# Mutating an antibody Fv against a carrier domain-containing protein

The surface that this antibody Fv covered on its target, a carrier domain-containing protein from the Terrabacteria group, was made of helices and their adjoining loops. It mixed exposed hydrophobic side chains with polar and charged ones.

Target sequence: MQRKQEIQEIVKNYIGTRISLDDLDEEINIFEEGLVNSLFAIELMTFLEKAFAIKVGMDDLDMSYYRSIHAIADFVMRKEAEGVV

Starting Fv: VH: EVQLVESGGGLVQPGGSLRLSCAASGFTLNDSIMNWVRQAPGKGLEWVGEIFGLFGSATTHYAESVKGRFTISRDDSKNSLYLQMNSLKTEDTAVYYCARPGEFDFETFTFNNEDFPWGQGTTVTVSS VL: DIVMTQTPLSLSVTPGQPASISCKSSQSLVSDFGDTYLNWVLQKPGQSPQRLIYEVSNRDSGVPDRFSGSGSGTDFTLKISRVEAEDVGVYYCMQLFSFMTFGQGTKLEIK

Modelled complex:
Amino acid sequence: MQRKQEIQEIVKNYIGTRISLDDLDEEINIFEEGLVNSLFAIELMTFLEKAFAIKVGMDDLDMSYYRSIHAIADFVMRKEAEGVV
Amino acid sequence: EVQLVESGGGLVQPGGSLRLSCAASGFTLNDSIMNWVRQAPGKGLEWVGEIFGLFGSATTHYAESVKGRFTISRDDSKNSLYLQMNSLKTEDTAVYYCARPGEFDFETFTFNNEDFPWGQGTTVTVSS
Amino acid sequence: DIVMTQTPLSLSVTPGQPASISCKSSQSLVSDFGDTYLNWVLQKPGQSPQRLIYEVSNRDSGVPDRFSGSGSGTDFTLKISRVEAEDVGVYYCMQLFSFMTFGQGTKLEIK
């Protein structure tokens, strides 16, 4: 629970470089609402790899994982758990 | 060799419909950000919309001037991009281009902008 | 929408002389990774647009070194050190930071 909140805060601040934080709810679909463009999706995946030391692979190329702050946090938590050998 | 070839332009009355095609070769549309751009006679370039989909799902975005009237789609089995234009207006008269500003490189997980191919354009005339 | 403003809108240049085109964006085009999504596109008479410069200053393959791009943030410049007859056409700046928008275009003619 605390880890998910930490991830959401980091992701929210990153997305806030493109969107006013006052308009940014954790459940809003940032792509369908037209808040960010398709190029941002590529940048977001790169940011997540660096910020959370995770790898985005072929099985992770599903836009539903990145569509909202809430979805991104769930994705990052899952990837962090996968990284534990 | 990368190529984009538009087709389907023609003369249409106001209120009519037309479907443009863009046949791609030398690359896979699935991994690319694809755009429609138009140019009215004697005017500058105007963005119409984009389509991008990494996983067979596609998201589309449109300029306000065409929202609700134009639809971008693709057919991966034919490696072709489409622009369905409905409720056409005289101000939609233009040469329509498809273009690829970049593609996703799965090996480096980066945006590849090594080239920026454009098609030759197809002409749409909306006139009584 | 990011507005791109070009000046001048028309240039008439004697062959061998320099040309300079200015482009200003309504907001910064710089990503969090330091990339600047500003391109220059040339449309020669009767042809499709072709990119000349990407990310402010990088020439596309086959573009002569007499073309150079510079600038930062919101202010950008395309320079042609010595204009040749083949350089005629309309030059557009364009951004890819938020969708795609173009400047008005600058028509380059030979005197």
């Amino acid at each position: 629970m605390q880890r998910k909140q930490e991830i959401q805060e980091i992701v929210k601040n990153y997305i806030g470089t493109r969107i006013s934080l006052d308009d940014l709810d954790e459940e809003i679909n940032i792509f369908e609402e037209g808040l960010v463009n398709s190029l941002f999706a590529i940048e977001l995946m790169t940011f997540l790899e660096k910020a959370f030391a995770i790898k985005v692979g072929m099985d992770d190329l599903d836009m539903s994982y990145y569509r909202s702050i809430h979805a991104i946090a769930d994705f990052v938590m899952r990837k962090e758990a996968e990284g534990v050998v | 060799e990368v190529q984009l070839v538009e087709s389907g332009g023609g003369l249409v009355q106001p209120g009519g419909s037309l479907r443009l095609s863009c046949a791609a070769s030398g690359f896979t549309l699935n991994d690319s950000i694809m755009n429609w751009v138009r140019q009215a006679p004697g005017k500058g370039l105007e963005w119409v919309g984009e389509i991008f989909g990494l996983f067979g799902s596609a998201t589309t975005h449109y300029a306000e001037s065409v929202k609700g009237r134009f639809t971008i789609s693709r057919d991966d089995s034919k490696n072709s991009l489409y622009l369905q234009m409905n409720s056409l207006k005289t101000e939609d008269t233009a040469v329509y281009y498809c273009a690829r500003p970049g593609e996703f490189d799965f090996e480096t997980f980066t945006f590849n902008n090594e080239d920026f191919p454009w098609g030759q354009g197809t002409t749409v005339t909306v006139s009584s | 929408d990011i507005v791109m403003t070009q000046t001048p809108l028309s240039l008439s240049v004697t062959p061998g002389q320099p040309a300079s085109i200015s482009c200003k964006s309504s907001q910064s085009l710089v990503s969090d990774f330091g990339d600047t999504y500003l391109n220059w596109v040339l449309q020669k008479p009767g042809q499709s647009p072709q990119r000349l410069i990407y990310e402010v200053s990088n020439r596309d393959s086959g573009v002569p070194d007499r073309f150079s791009g510079s600038g930062s943030g919101t202010d950008f410049t395309l320079k042609i050190s010595r204009v040749e007859a083949e350089d005629v056409g309309v030059y557009y700046c364009m951004q890819l930071f938020s969708f795609m928008t173009f400047g008005q275009g600058t028509k380059l003619e030979i005197k």

All structures and binding outcomes here came from a computed model of the interface, not from measurement. Residues are numbered sequentially along each chain.

At the start, phenylalanines of the heavy-chain CDR-H3 loop covered target Leu39, Ile42, Met45, Val56, Met58 and Leu61, while CDR-H2 met Ser38 and the stretch from Asp60 to Met63. The light-chain CDR-L1 loop lay against target Tyr14 and the helix bearing Glu43 and Phe47, and CDR-L3 reached Arg18, Val36 and Asn37. Each step mutated the best design so far.

Step 1. Predicted binding strength for the light-chain Ser98Arg/Phe99Met variant was lower than for the starting design. In CDR-L3, Phe99 had rested on target Val36 and Asn37, while Ser98 had only grazed Asn37. The variant could not be placed reliably, so its contacts were unknown. Losing the ring or adding a long, charged side chain could each have been responsible.

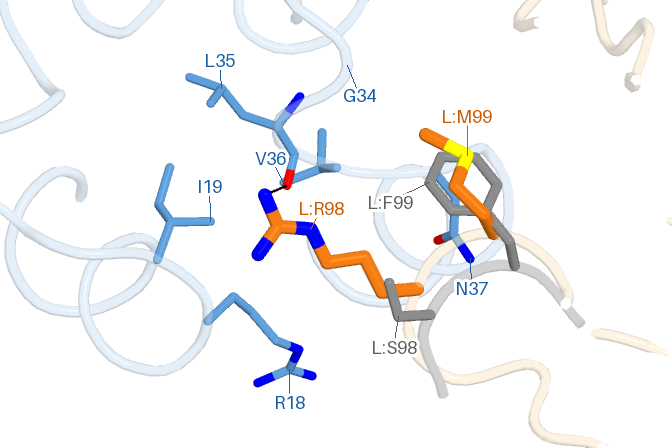
Light-chain Ser98Arg/Phe99Met near target Arg18, Val36 and Asn37, with old side chains in gray, new ones in orange and target residues in blue. Throughout, dashed lines are the polar contacts of just the one model drawn; the text goes by what most predictions agree on, which may be fewer bonds.

Step 2. With heavy-chain Phe55Met/light-chain Phe99Ser, modelled binding worsened. Phe55, in CDR-H2, had lain along target Asp60 to Met63, so two separate contact sites lost an aromatic ring at once. No dependable structure emerged, and neither mutation could be blamed alone.

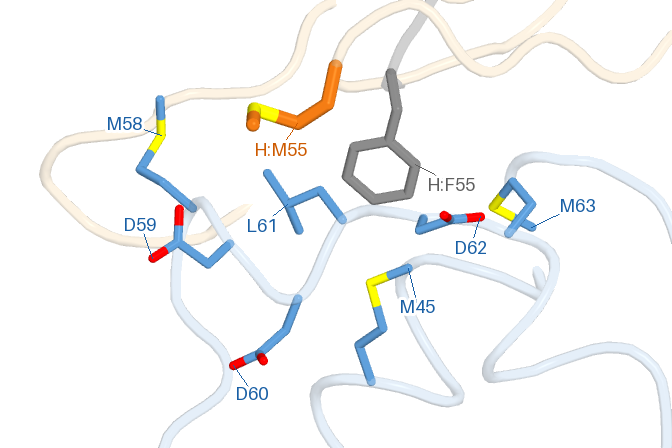
Heavy-chain Phe55Met beside target Asp60, Leu61, Asp62 and Met63.

Step 3. For the heavy-chain Phe55Tyr variant, computed affinity stayed about level. The tyrosine kept no steady hold on the target, but heavy-chain Leu54 now met target Leu61 and heavy-chain Ser57 met Asp62. These neighbors may have compensated for the ring's lost contacts. The starting design was retained.

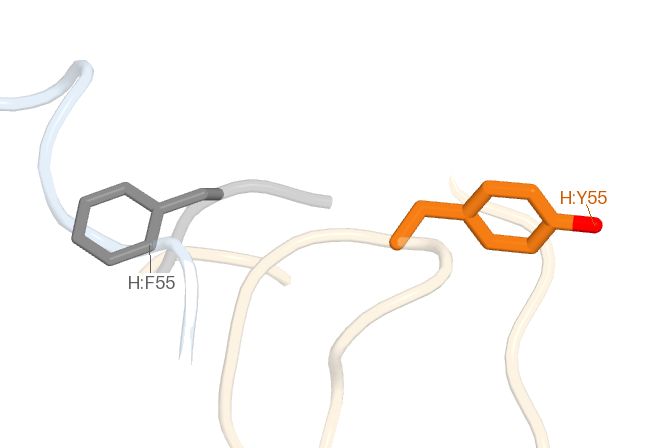
Heavy-chain Phe55Tyr, with the old binder laid onto the new pose.

Step 4. Given heavy-chain Leu54Ile, the Fv was expected to bind about as strongly as before. This CDR-H2 leucine had skimmed target Met45 and Met63, and isoleucine merely skimmed Leu61. With so little contact, moving the side chain's branch point probably mattered little.

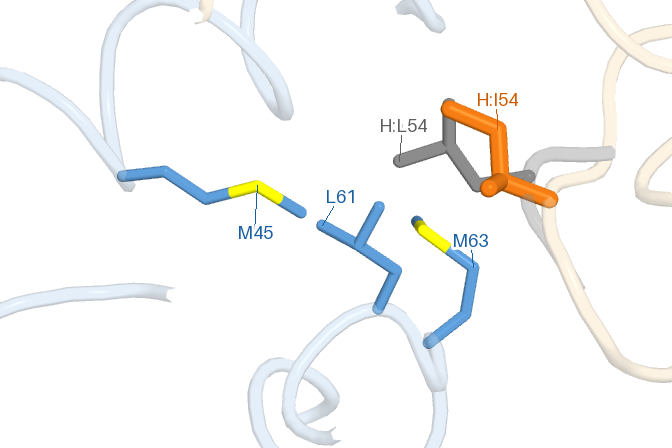
Heavy-chain Leu54Ile near target Met45, Leu61 and Met63.

Step 5. Against the best design so far, heavy-chain Phe52Asn/light-chain Phe99Asn ranked lower for predicted binding. Phe52, in CDR-H2, had covered target Ser38 and Ile42. Small polar amides were probably poor substitutes for the two rings, although the new pose was uncertain and their effects were not separated.

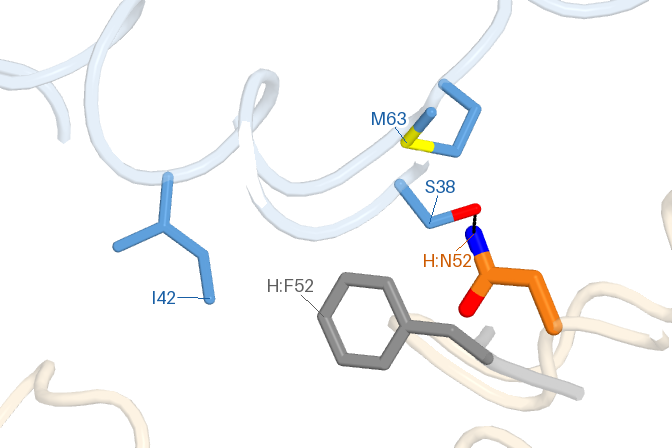
Heavy-chain Phe52Asn with target Ser38, Ile42 and Met63.

Step 6. Modelled binding strength for heavy-chain Leu54Val seemed level with the best design so far. Like isoleucine, valine only brushed target Leu61, suggesting that this position tolerated different aliphatic shapes. A hydrogen bond appeared between the light-chain Leu96 backbone and target Asn37, without evident benefit.

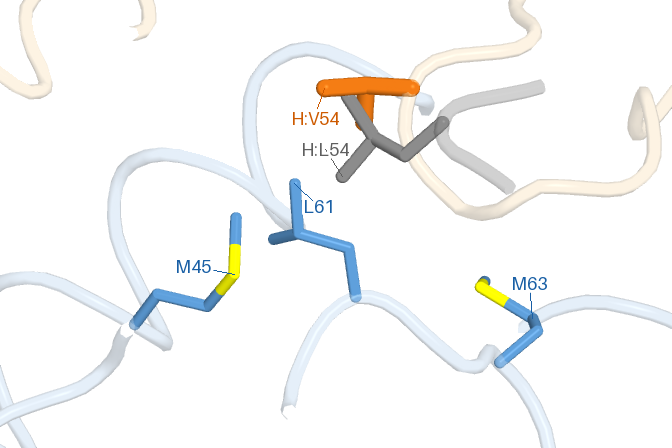
Heavy-chain Leu54Val near target Met45, Leu61 and Met63.

Step 7. Predicted binding with heavy-chain Phe104Trp held roughly steady. The larger CDR-H3 ring kept target Ile42 and reached Met45. Heavy-chain Leu54 gained target Leu61 and light-chain Leu96 bonded to Asn37, but heavy-chain Phe55 left target Asp62 and Met63. Gains and losses may have cancelled.

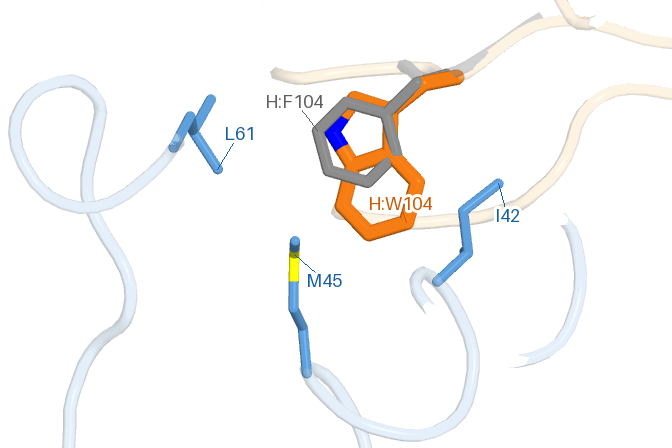
Heavy-chain Phe104Trp beside target Ile42, Met45 and Leu61.

Step 8. For heavy-chain Asn113Leu, computed affinity was essentially unchanged. This CDR-H3 asparagine had made no lasting contact, and leucine scarcely reached target Leu39, probably burying little extra surface. The light-chain Leu96 bond appeared again, while heavy-chain His61, in the framework, lost its hydrogen bond to the target Phe31 backbone. The starting design remained the best so far.

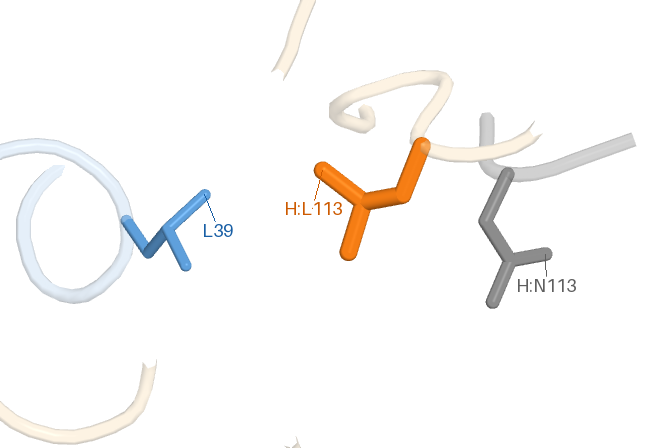
Heavy-chain Asn113Leu near target Leu39.

Step 9. With heavy-chain Gly56Thr/Ser57Gly, the Fv was predicted to bind more strongly. Neither original CDR-H2 residue had engaged the target consistently. Thr56 now made backbone-to-backbone hydrogen bonds with target Leu61 and Met63 and leaned on Asp62, while Gly57 brushed Met63. Heavy-chain Leu54 and Phe55 gained target Leu61 and Ala41, respectively, and light-chain Leu96 bonded to Asn37. Threonine restricts a backbone whereas glycine frees it, so the pair may have reshaped the loop to match the target. Both mutations were carried forward.

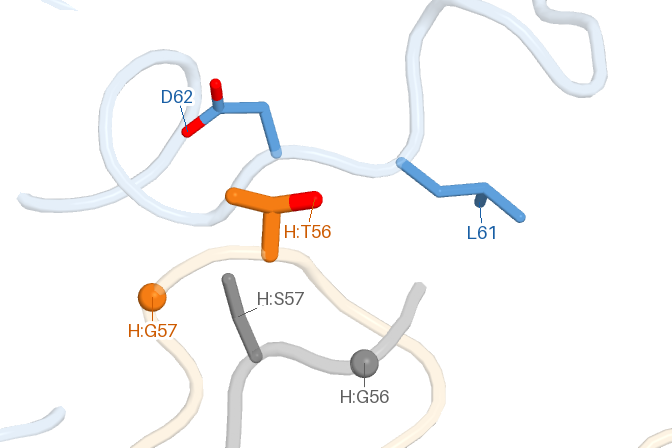
Heavy-chain Gly56Thr/Ser57Gly near target Leu61 and Asp62, with the old binder laid onto the new pose.

Step 10. Compared with this new best design, light-chain Phe99His ranked far lower for predicted binding. Phe99 had covered target Gly34, Val36 and Asn37, and the variant had no trustworthy pose. Histidine is aromatic but smaller and more polar, so this single mutation suggested that the target loop preferred a broad nonpolar face, consistent with steps 1, 2 and 5.

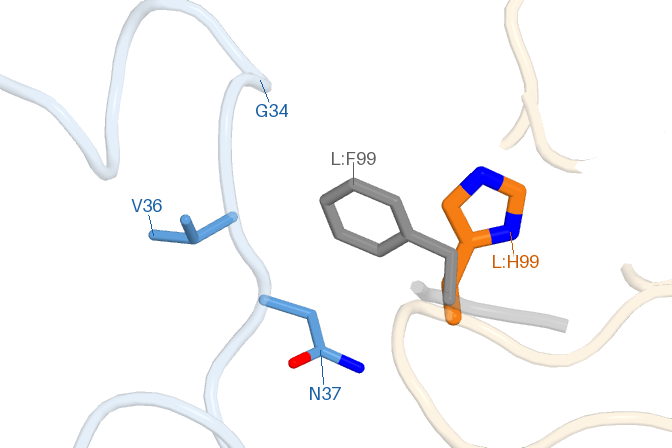
Light-chain Phe99His with target Gly34, Val36 and Asn37.

Step 11. Computed binding strength for light-chain Ser98Pro was far lower than for the best design so far. Serine's slight contact with target Asn37 did not explain so large a loss, and the new contacts could not be established. Proline lacks a backbone NH and limits rotation, so it may have distorted CDR-L3 beside Phe99.

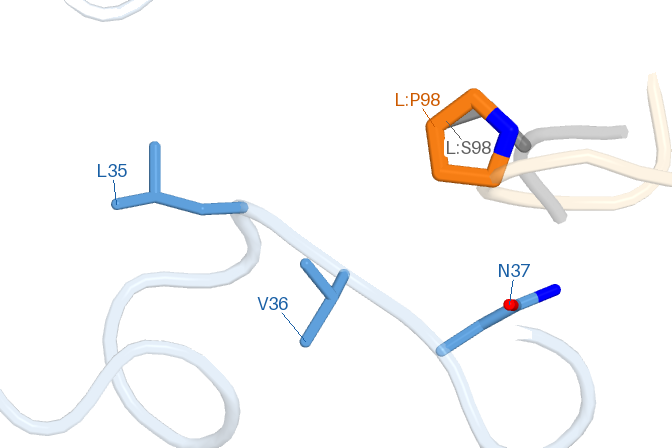
Light-chain Ser98Pro near target Leu35, Val36 and Asn37.

Step 12. Modelled binding with heavy-chain Gly57Tyr/Phe106Trp worsened. In CDR-H3, tryptophan kept the contact with target Met58 and added Leu61. Tyr57, however, found no steady partner, and heavy-chain Thr56 lost its backbone bond to target Met63. Removing the glycine may have strained CDR-H2, though a cost from tryptophan could not be excluded.

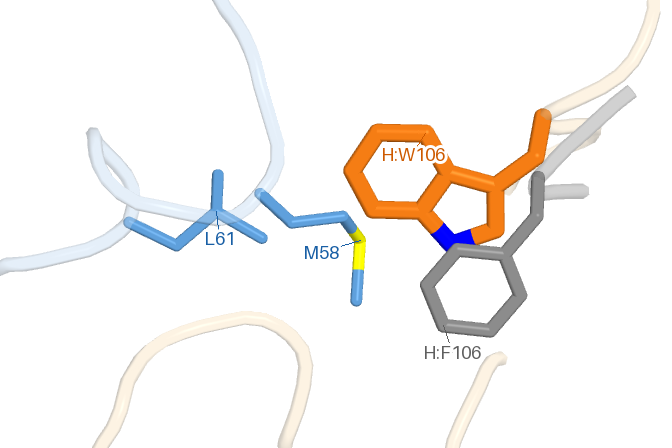
Heavy-chain Phe106Trp beside target Met58 and Leu61.

Step 13. For heavy-chain Phe106Tyr, predicted affinity rose greatly. Both rings rested on target Met58. Elsewhere, heavy-chain Phe109 gained target Leu61, while light-chain Asp35 came near the like-charged target Glu43, normally an unfavorable pairing. These contacts did not fully explain the gain, although the hydroxyl may have suited a partly exposed site. Tyr106 was carried forward.

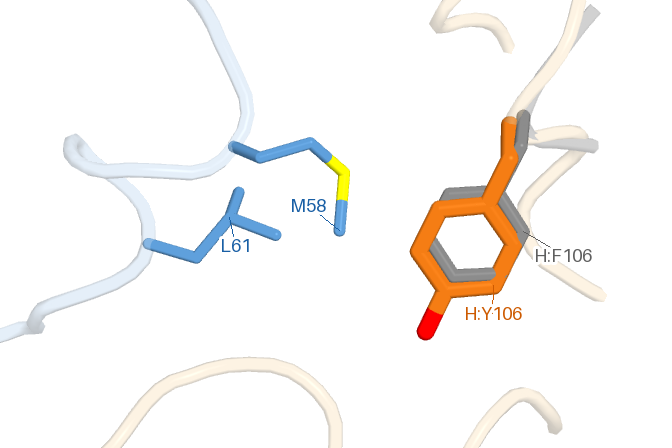
Heavy-chain Phe106Tyr beside target Met58 and Leu61.

Step 14. Given heavy-chain Phe55Glu/Tyr106Ile, the Fv was expected to bind far less strongly. Phe55 had sat among target Ala41, Met45, Leu61, Met63 and Tyr66. Glutamate made no stable contact there, and heavy-chain Thr56 lost both backbone bonds and its contact with target Asp62. Ile106 still touched target Met58 and added Val56 and Gly57, and heavy-chain Phe104 gained Leu61. A charge facing the hydrophobic patch plausibly dislodged CDR-H2, but removing Tyr106 may also have contributed.

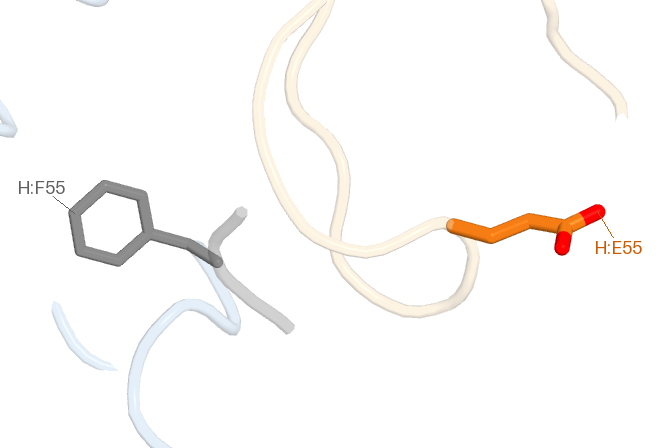
Heavy-chain Phe55Glu, with the old binder laid onto the new pose.

Step 15. Against the best design so far, light-chain Asp32Tyr ranked higher for predicted binding. This CDR-L1 aspartate had touched target Tyr14, whereas tyrosine spanned both Tyr14 and Phe47. A ring probably suited these two aromatic residues better than a short carboxylate did. The mutation was kept.

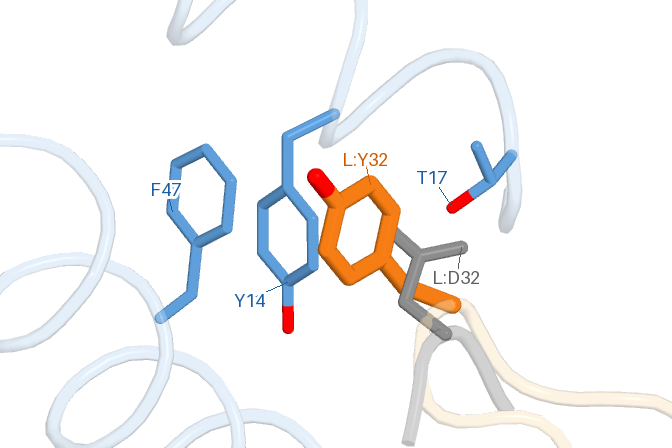
Light-chain Asp32Tyr near target Tyr14, Thr17 and Phe47.

Step 16. Modelled binding strength for heavy-chain Thr56Met fell far below that of the best design so far. Methionine touched target Met63 but lacked threonine's backbone bonds. Heavy-chain Leu54 also lost target Leu61, and heavy-chain Phe55 lost Ala41 and Met45. Although the bonds belonged to the backbone, the β-branched side chain had apparently helped to position them, and Thr56 stayed.

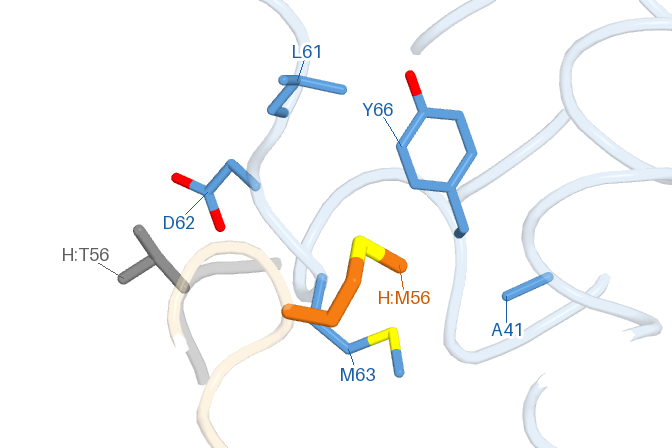
Heavy-chain Thr56Met with target Ala41, Leu61, Asp62, Met63 and Tyr66.

The best design overall came from step 15 and carried heavy-chain Gly56Thr/Ser57Gly/Phe106Tyr with light-chain Asp32Tyr. It ranked far above the start for predicted binding, and its interface was modelled with confidence.

Final Fv: VH: EVQLVESGGGLVQPGGSLRLSCAASGFTLNDSIMNWVRQAPGKGLEWVGEIFGLFTGATTHYAESVKGRFTISRDDSKNSLYLQMNSLKTEDTAVYYCARPGEFDYETFTFNNEDFPWGQGTTVTVSS VL: DIVMTQTPLSLSVTPGQPASISCKSSQSLVSYFGDTYLNWVLQKPGQSPQRLIYEVSNRDSGVPDRFSGSGSGTDFTLKISRVEAEDVGVYYCMQLFSFMTFGQGTKLEIK

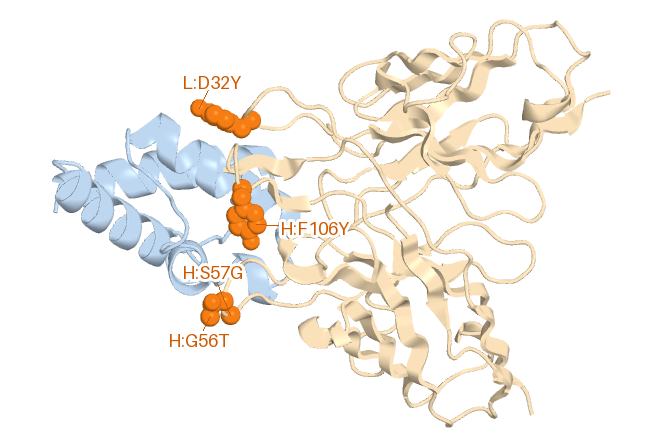
The whole final complex, with the target in pale blue, the binder in pale orange and side chains that differ from the start as orange spheres.

Overall, the predictions favored aromatic cover for the target's hydrophobic surface. Heavy-chain Phe52, Phe104, Phe109 and Phe111 together covered target Leu39, Ile42, Met45 and Leu61. Heavy-chain Phe55 occupied the patch around target Met63, and tyrosine was preferred at heavy-chain 106, against target Met58. Light-chain Tyr32 and Phe33 gathered around target Phe47, and light-chain Phe99 covered the loop bearing Val36.

The favored polar arrangement paired heavy-chain Thr56 with Gly57, aligning CDR-H2 with the backbone of target Leu61 and Met63. Hydrogen bonds from heavy-chain Glu50 to target Ser38 and from light-chain Tyr37 to target Glu43 were also present, though never tested by mutation.

The substitutions tried at heavy-chain 54, 104 and 113 made little difference. The predictions disfavored methionine at heavy-chain 56, proline at light-chain 98 and smaller or more polar residues at light-chain 99. Less certainly, because the mutations came in pairs, they also argued against asparagine at heavy-chain 52, a negative charge at 55 and a bulky residue at 57.